Mutating a nanobody against a Bacillota recombinase

The target is a recombinase from Bacillota, possibly a single domain of it: MFYKAFVEAYNAVVEKNEHFRTKWKEELESDDVLIKVTAKRFIGIFKDATIIEEFDVVLFFKVVEKIIALNEGFLIVSLLDGTEIEIE

The starting nanobody, numbered sequentially like the target, is: QVQLVESGGGLVQAGGSLRLSCAASGYVRKIIYAGWFRQAPGKEREGVAAMDVDTGETLYADSVKGRFTISRDKGKNTVYLQMDSLKPEDTATYYCAAKILMLDGTAGLHWGQGTQVTVSS

A model of the two together, with the target as the first chain:
């Protein structure tokens, strides 16, 4: 369950690449050094990324903060940059 | 549970050096990111330096570039801030903060309690 949720969340970010790239580029100007260093990591990971079909544990620990189970089978995948992606 | 503890603060004359340490203990698998922040009385807390522990990439505030160096001890879950050419305006409480991968597989942001650095003229 969590493996599939990660794959879906990761691919959602890949498919909205220009939106997220704009977000992270703006974050490079932040006064918060942790926001900046996280943005640099995410720009690097997603620069040439394509969708994935199976779980990648190394990639998971590079981008995911936590996965929260909600009611009725909903999950939230919380990424290290603060992005939250709802998965059904 | 995870705890961050800073050490190495103190009183130093302008032009001197100090080395701050931030040790992570408890249910820690590894440090993902680490950063140093500081807050002087009456001022907002500001970021000073950060490190992506996986890539080794570092970032610094312009006010400390060339004088401060963030580094880590791979074997001890410890992050350092070497502060050289200290100025009175560097006087502040210094805090470490880190995103830590915990033994339960989740990551979270943790803050230390702070250590005082005072630079006299």
């Amino acid at each position: 369950m969590f493996y599939k949720a990660f794959v879906e969340a990761y691919n959602a970010v890949v498919e909205k690449n220009e939106h997220f790239r704009t977000k992270w580029k703006e974050e490079l100007e932040s006064d918060d050094v942790l926001i900046k260093v996280t943005a640099k990591r995410f720009i690097g990971i997603f620069k040439d990324a394509t969708i994935i079909e199976e779980f990648d544990v190394v990639l998971f620990f590079k981008v995911v903060e936590k996965i929260i189970a909600l009611n009725e089978g909903f999950l939230i995948v919380s990424l290290l940059d603060g992005t939250e992606i709802e998965i059904e | 549970q995870v705890q961050l503890v800073e050490s190495g603060g103190g009183l130093v004359q302008a032009g001197g050096s100090l080395r701050l340490s931030c040790a992570a203990s408890g249910y820690v698998r590894k440090i993902i990111y680490a950063g140093w922040f500081r807050q002087a009385p009456g001022k907002e807390r500001e970021g000073v330096a950060a490190m992506d522990v996986d890539t080794g990439e570092t970032l610094y505030a312009d006010s400390v570039k060339g004088r401060f160096t963030i580094s880590r001890d791979k074997g001890k879950n410890t992050v350092y801030l070497q502060m050289d050419s200290l100025k009175p305006e560097d006087t502040a409480t210094y805090y470490c903060a880190a995103k830590i991968l915990m033994l339960d597989g989740t990551a979270g942001l943790h803050w230390g309690q702070g250590t005082q650095v005072t630079v006299s003229s």

All structures and effects here are model predictions, untested by experiment.

Is the nanobody predicted to be a worse binder after D52->V than it is at the start?

Prediction: Yes, far worse. D52 in CDR2 forms a salt bridge with the target's R41. Valine cannot pair with that positive charge, which may explain why the model finds no reliable complex. The starting design remains the running best.

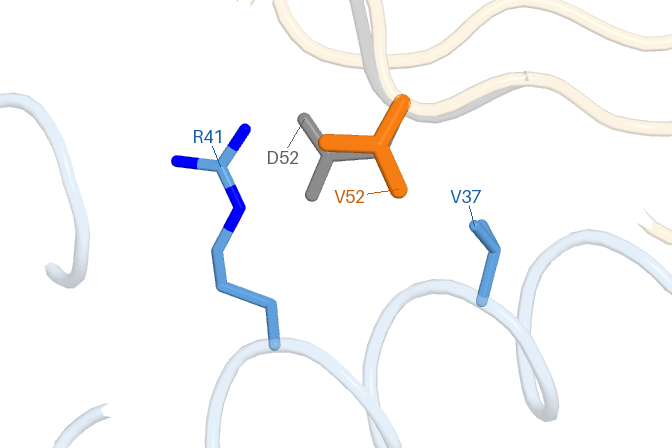
D52->V, laid onto the earlier pose near target V37 and R41, with the old side chain gray, the new one orange and target residues blue. In every panel, a dashed line is a polar contact in that particular model; the text counts only contacts that most of the models share.

Following E57->T, how does the binder compare with the running best?

Prediction: It binds better. E57 in CDR2 lies against the target's K40 and forms a salt bridge with it, whereas the shorter threonine only grazes V37 and K40. The binder's K99 also gains contact with target L80. The gain is not obvious from these contacts, but that salt bridge appears dispensable. T57 is carried forward.

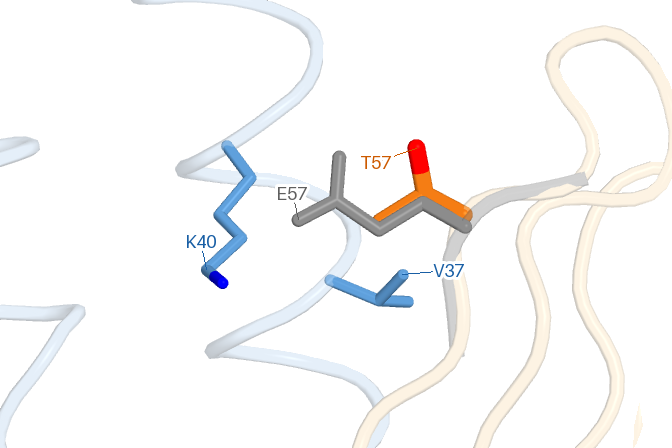
E57->T beside target V37 and K40.

What do D54->N and L101->N together do to the modelled strength of the complex?

Prediction: They weaken it greatly, leaving no trustworthy pose. D54 in CDR2 makes a second salt bridge to target R41, and L101 in CDR3 rests on target F61. One asparagine removes a charge, and the other puts a polar amide where a hydrocarbon met an aromatic ring. This variant cannot separate their effects.

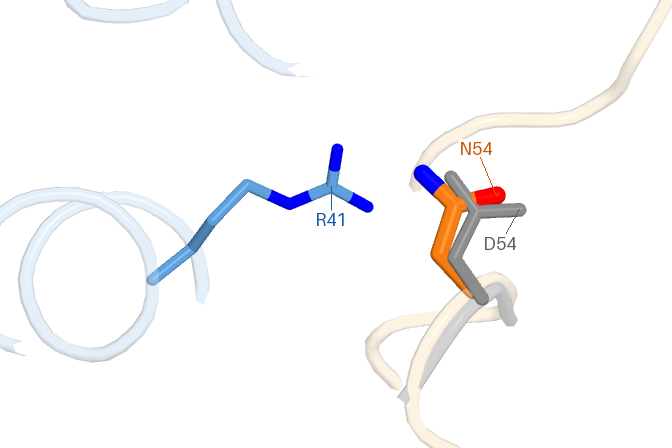
D54->N, laid onto the earlier pose beside target R41.

Do Y33->W and T57->L strengthen or weaken the predicted complex?

Prediction: They weaken it severely, and the binder can no longer be placed with confidence. Y33 in CDR1 sits against target V37, T38, R41 and L80 and hydrogen bonds to R41, while T57 is peripheral. Tryptophan may be too large for such a surrounded site, though the leucine could also be responsible.

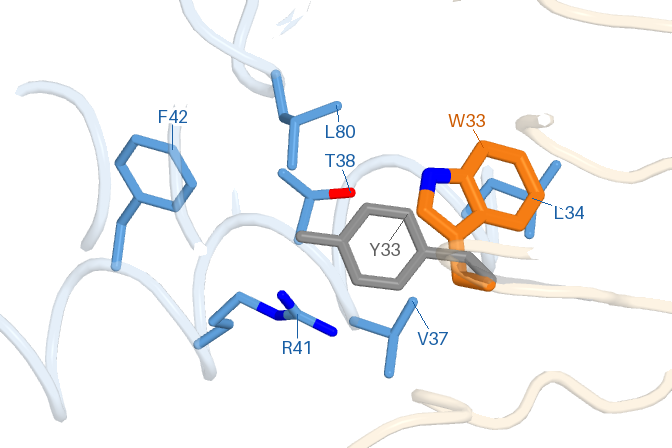
Y33->W, laid onto the earlier pose among target V37, T38, R41 and L80.

Is the variant with I32->E and G105->S expected to retain less affinity than the running best?

Prediction: Yes, much less, with no dependable pose. I32 in CDR1 makes a hydrophobic contact with target L80, and G105 in CDR3 just brushes target E65. A charge against leucine is plausibly costly, but replacing glycine may also restrict the loop.

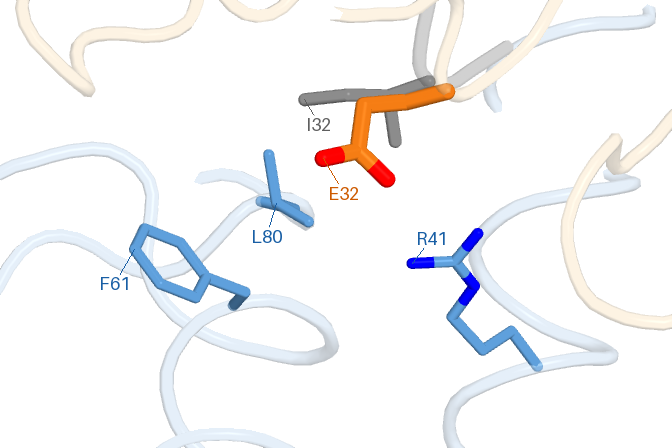
I32->E near target R41, F61 and L80.

True or false: A107->S with L109->I makes the nanobody a weaker binder in the model.

Prediction: True, it becomes weaker. A107 in CDR3 nestles against E65 on a target strand, and their backbones share a hydrogen bond. Serine still hydrogen bonds to E65, but without that backbone pairing or packing. I109 presses closer to target L34, and T57 meets target K40, yet the binder's L101 and T106 lose their contacts with F61 and K66. CDR3 seems to sit less well overall.

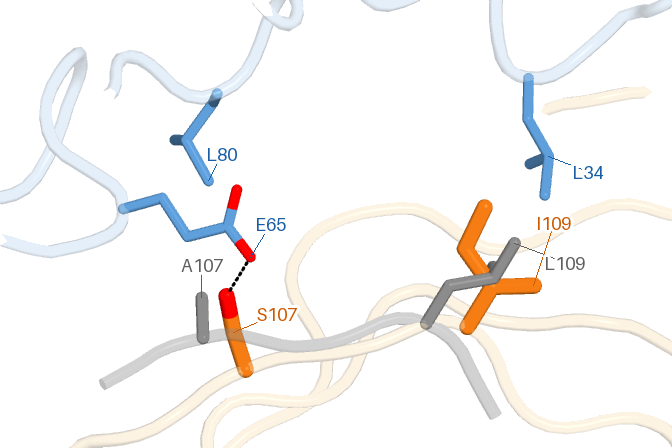
A107->S and L109->I with target L34, E65 and L80.

Is the nanobody expected to bind worse after L101->I than the running best does?

Prediction: Yes, much worse, and no convincing complex emerges. Isoleucine is as large and as hydrophobic as leucine, but it branches next to the backbone. That shape may spoil the contact with target F61 or disturb CDR3 itself.

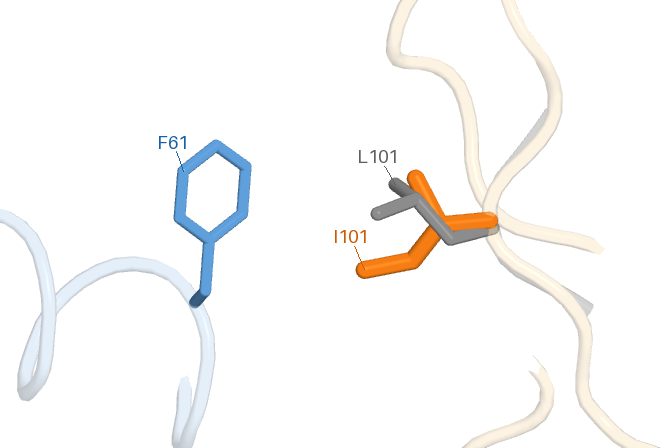
L101->I beside target F61.

Following Y33->F and T106->S, how does predicted binding compare with the running best?

Prediction: It is far better. F33 keeps the ring's contacts with target V37, T38, R41 and L80, giving up the hydrogen bond to R41. In CDR3, T106 leans on target K66, whereas serine only skims E65 and K66. A plain ring may suit the largely nonpolar site, although either mutation could contribute. Both join the running best.

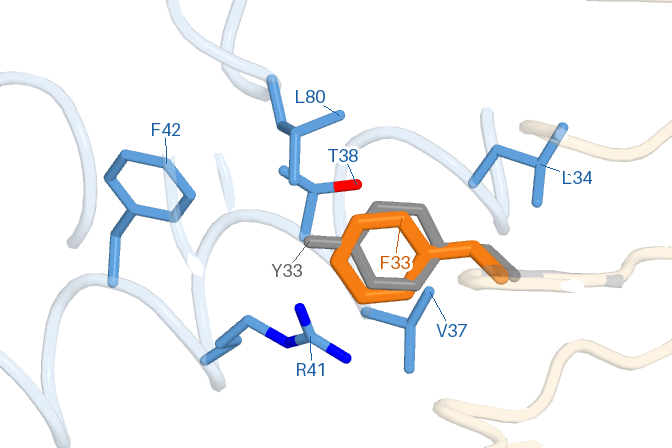
Y33->F among target V37, T38, R41 and L80.

What does G35->M do to the computed strength of the complex?

Prediction: Nothing notable. G35 in CDR1 hardly reaches target L34, while methionine packs against both V33 and L34, and the binder's F33 and L109 also gain contact with L34. However, F33 loses target L80, and the framework's F37 loses target D32 and L34. The gains and losses appear to cancel, and glycine stays.

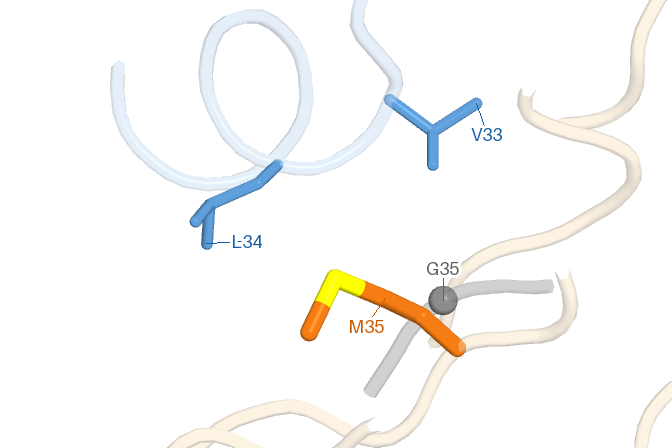
G35->M beside target V33 and L34.

Do L101->M and G108->S strengthen or weaken the modelled complex?

Prediction: They strengthen it. Methionine, like leucine, rests on target F61, and its flexible chain may fit the ring more comfortably. Position 108 in CDR3 has no lasting target contact before or after, though serine might influence the loop's shape. The binder's K99 loses its hydrogen bond to the backbone of target L80. The contacts do not settle which mutation helps, and both are kept.

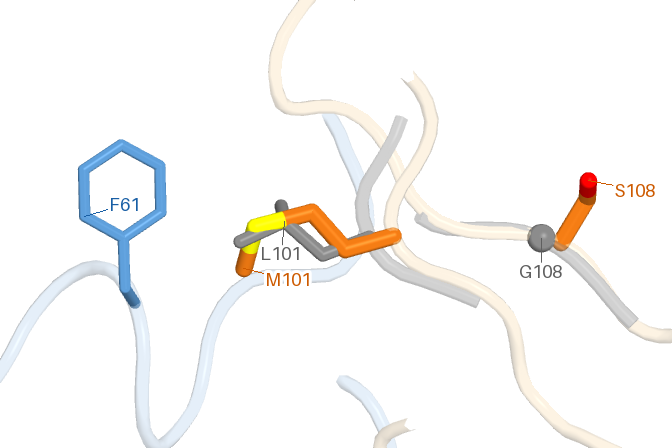
L101->M and G108->S, with target F61.

Does the K99->M variant retain less predicted affinity than the running best?

Prediction: Yes, far less, and its placement becomes uncertain. K99 in CDR3 forms a salt bridge with target E65 and lies along L80. Methionine offers a similarly long chain without the charge, so the pairing with E65 is probably what matters.

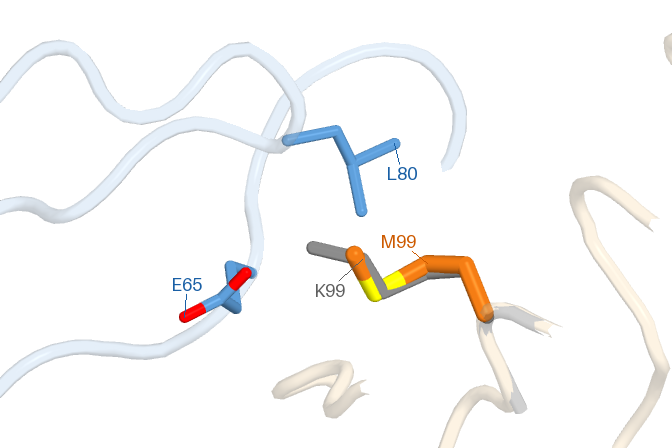
K99->M, laid onto the earlier pose near target E65 and L80.

True or false: F33->Y weakens predicted binding.

Prediction: True. Tyrosine touches the same target residues, V37, T38, R41 and L80, and restores the hydrogen bond to R41. This variant isolates the hydroxyl, and the model prefers its absence. Perhaps the bond does not repay the cost of taking a polar group out of water. F33 stays.

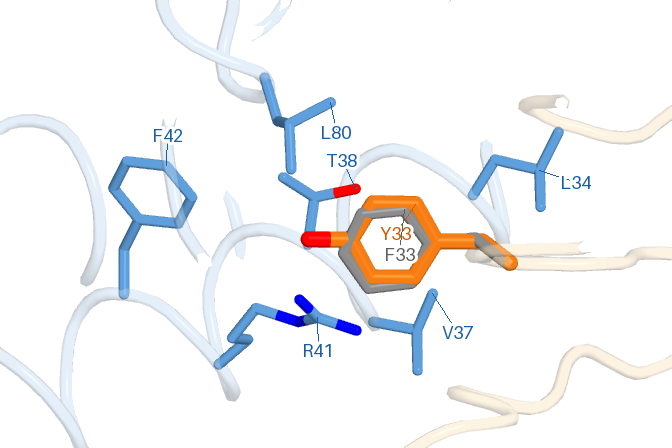
F33->Y among target V37, T38, R41 and L80.

Is the nanobody a worse binder in the model after M51->Q and D52->W?

Prediction: Yes, far worse, with no credible pose. M51 in CDR2 has only a glancing contact with target V37, and glutamine makes that position polar. Tryptophan replaces the salt bridge to target R41 with a bulky ring. This fits the earlier result with valine, although glutamine may add to the damage.

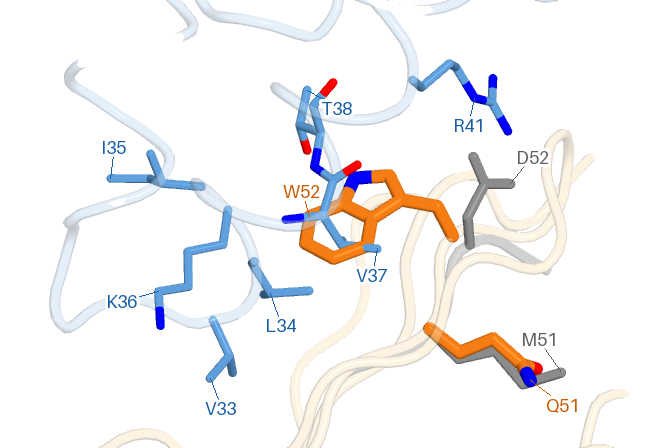
M51->Q and D52->W, laid onto the earlier pose near target V37, T38 and R41.

Following A34->P, how does the binder compare with the running best?

Prediction: It binds comparably. Alanine and proline at this CDR1 position both make only marginal contact with the target's L34. The backbone apparently accepts proline's constraint, but the interface gains nothing, so alanine remains.

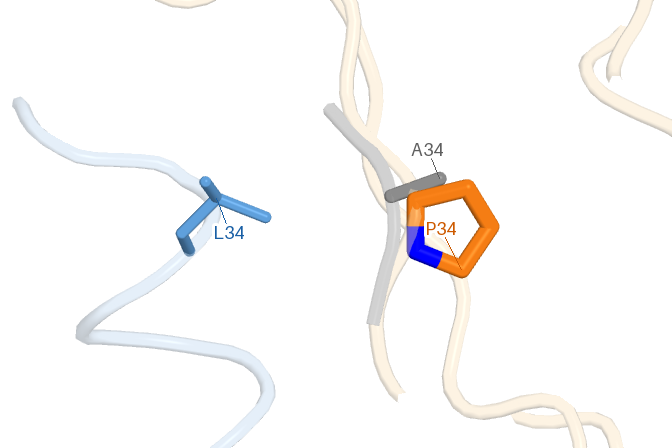
A34->P near target L34.

What does D54->G do to the predicted strength of the complex?

Prediction: Very little. D54 packs on target R41 and pairs with its charge, while glycine scarcely touches it. The two CDR2 aspartates therefore seem unequal, with D52 the one that matters. This also casts suspicion on L101->N in the earlier double asparagine variant, without proving the case. D54 is retained.

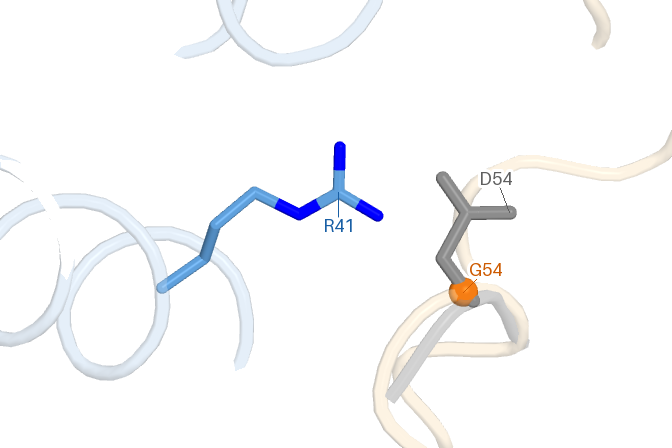
D54->G beside target R41.

Do A34->Q and T57->W strengthen or weaken the computed complex?

Prediction: They weaken it sharply, and no pose is well supported. The binder's A34 lightly touches target L34, and its T57 lightly touches V37 and K40. Both replacements are much larger, so crowding is plausible, either within the nanobody or against the target helix. Neither can be singled out.

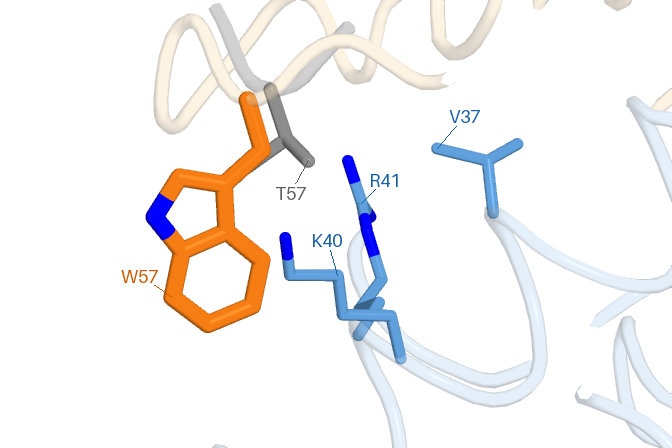
T57->W near target V37, K40 and R41.

Is the variant with F33->M and D52->E expected to retain less affinity than the running best?

Prediction: Yes, much less, again without a reliable pose. Methionine removes the flat ring that meets target V37, T38, R41 and L80. Glutamate keeps the charge that pairs with R41 but carries it one carbon farther out. Both preserve the general chemistry, suggesting that exact shape matters at one or both positions.

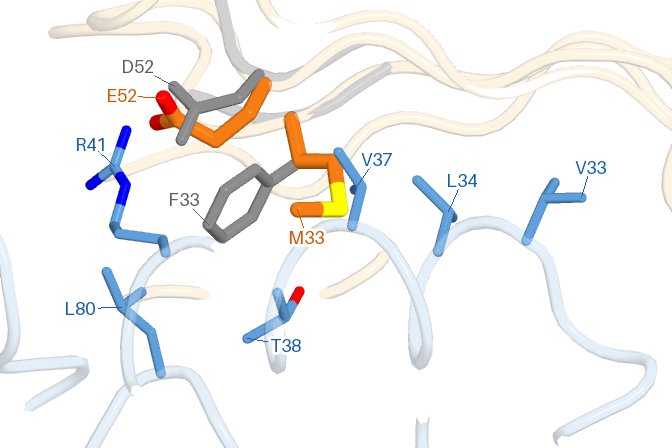
F33->M and D52->E, laid onto the earlier pose near target V37, T38, R41 and L80.

True or false: M101->V makes the nanobody a weaker binder in the model.

Prediction: True. Methionine reaches target F61, whereas valine makes no consistent target contact. It is probably too short, and it shares isoleucine's branch next to the backbone. M101 stays.

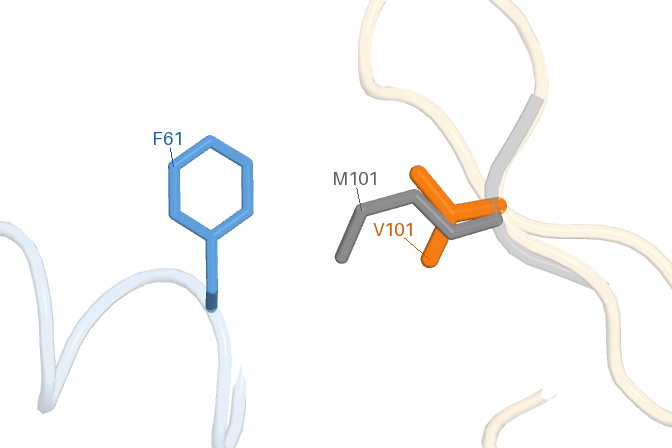
M101->V near target F61.

Is the nanobody predicted to bind worse after I32->W and A97->I than the running best does?

Prediction: Yes, far worse. Tryptophan keeps isoleucine's contact with target L80 and adds a hydrogen bond to the backbone of F61. At the base of CDR3, I97 packs against target L34, which alanine only grazes. But the binder's F37 loses target D32 and V33, and A107 loses its backbone bond to E65. The added bulk may push the binder out of position.

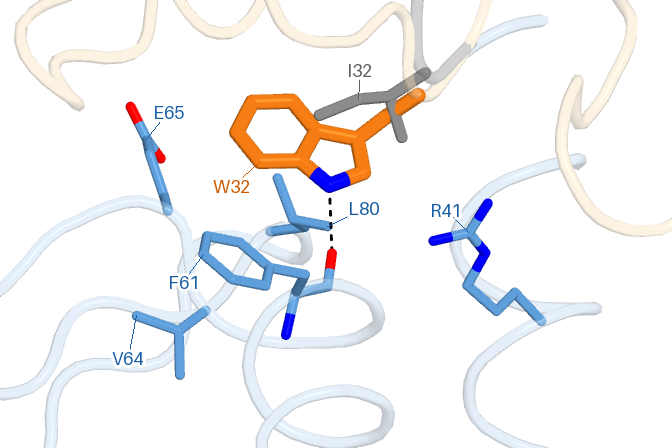
I32->W near target R41, F61, E65 and L80.

The best design overall carries Y33->F, E57->T, L101->M, T106->S and G108->S. It has a confidently modelled interface and is predicted to bind far better than the starting nanobody: QVQLVESGGGLVQAGGSLRLSCAASGYVRKIIFAGWFRQAPGKEREGVAAMDVDTGTTLYADSVKGRFTISRDKGKNTVYLQMDSLKPEDTATYYCAAKIMMLDGSASLHWGQGTQVTVSS

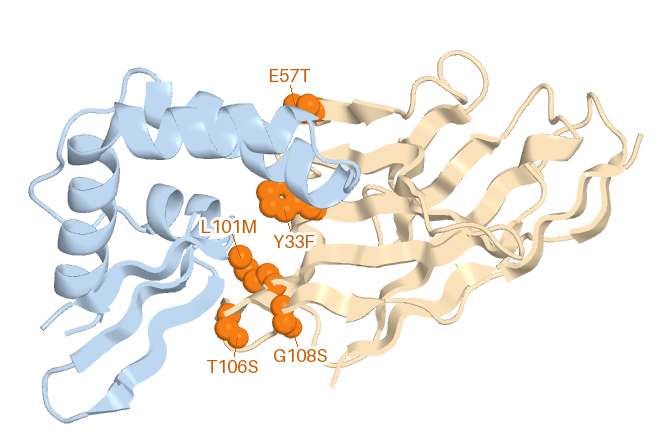
The final complex, with the target pale blue, the binder pale orange and side chains that differ from the start as orange spheres.

What, then, does this target want from a binder? The predictions favor hydrophobic cover for its helical surface and the nearby L80. Phenylalanine at binder position 33, preferred to tyrosine, meets V37, T38, R41 and L80. Around it, the binder's I32 contacts target L80, its F37 contacts D32, V33 and L34, its A50 contacts V33 and V37, and its L59 contacts K36, V37 and K40. For target F61, the predictions favor methionine or leucine at position 101 over isoleucine or valine.

They also favor two charge pairs, binder D52 with target R41 and binder K99 with target E65, alongside the backbone bond from A107 to E65. The salt bridge from position 54 appears optional, and threonine does better than glutamate at 57.

The changes to avoid, on these predictions, are removing either key charge, branching next to the backbone at 101, and adding bulk that wins new contacts at the expense of those made by the binder's F37 and A107.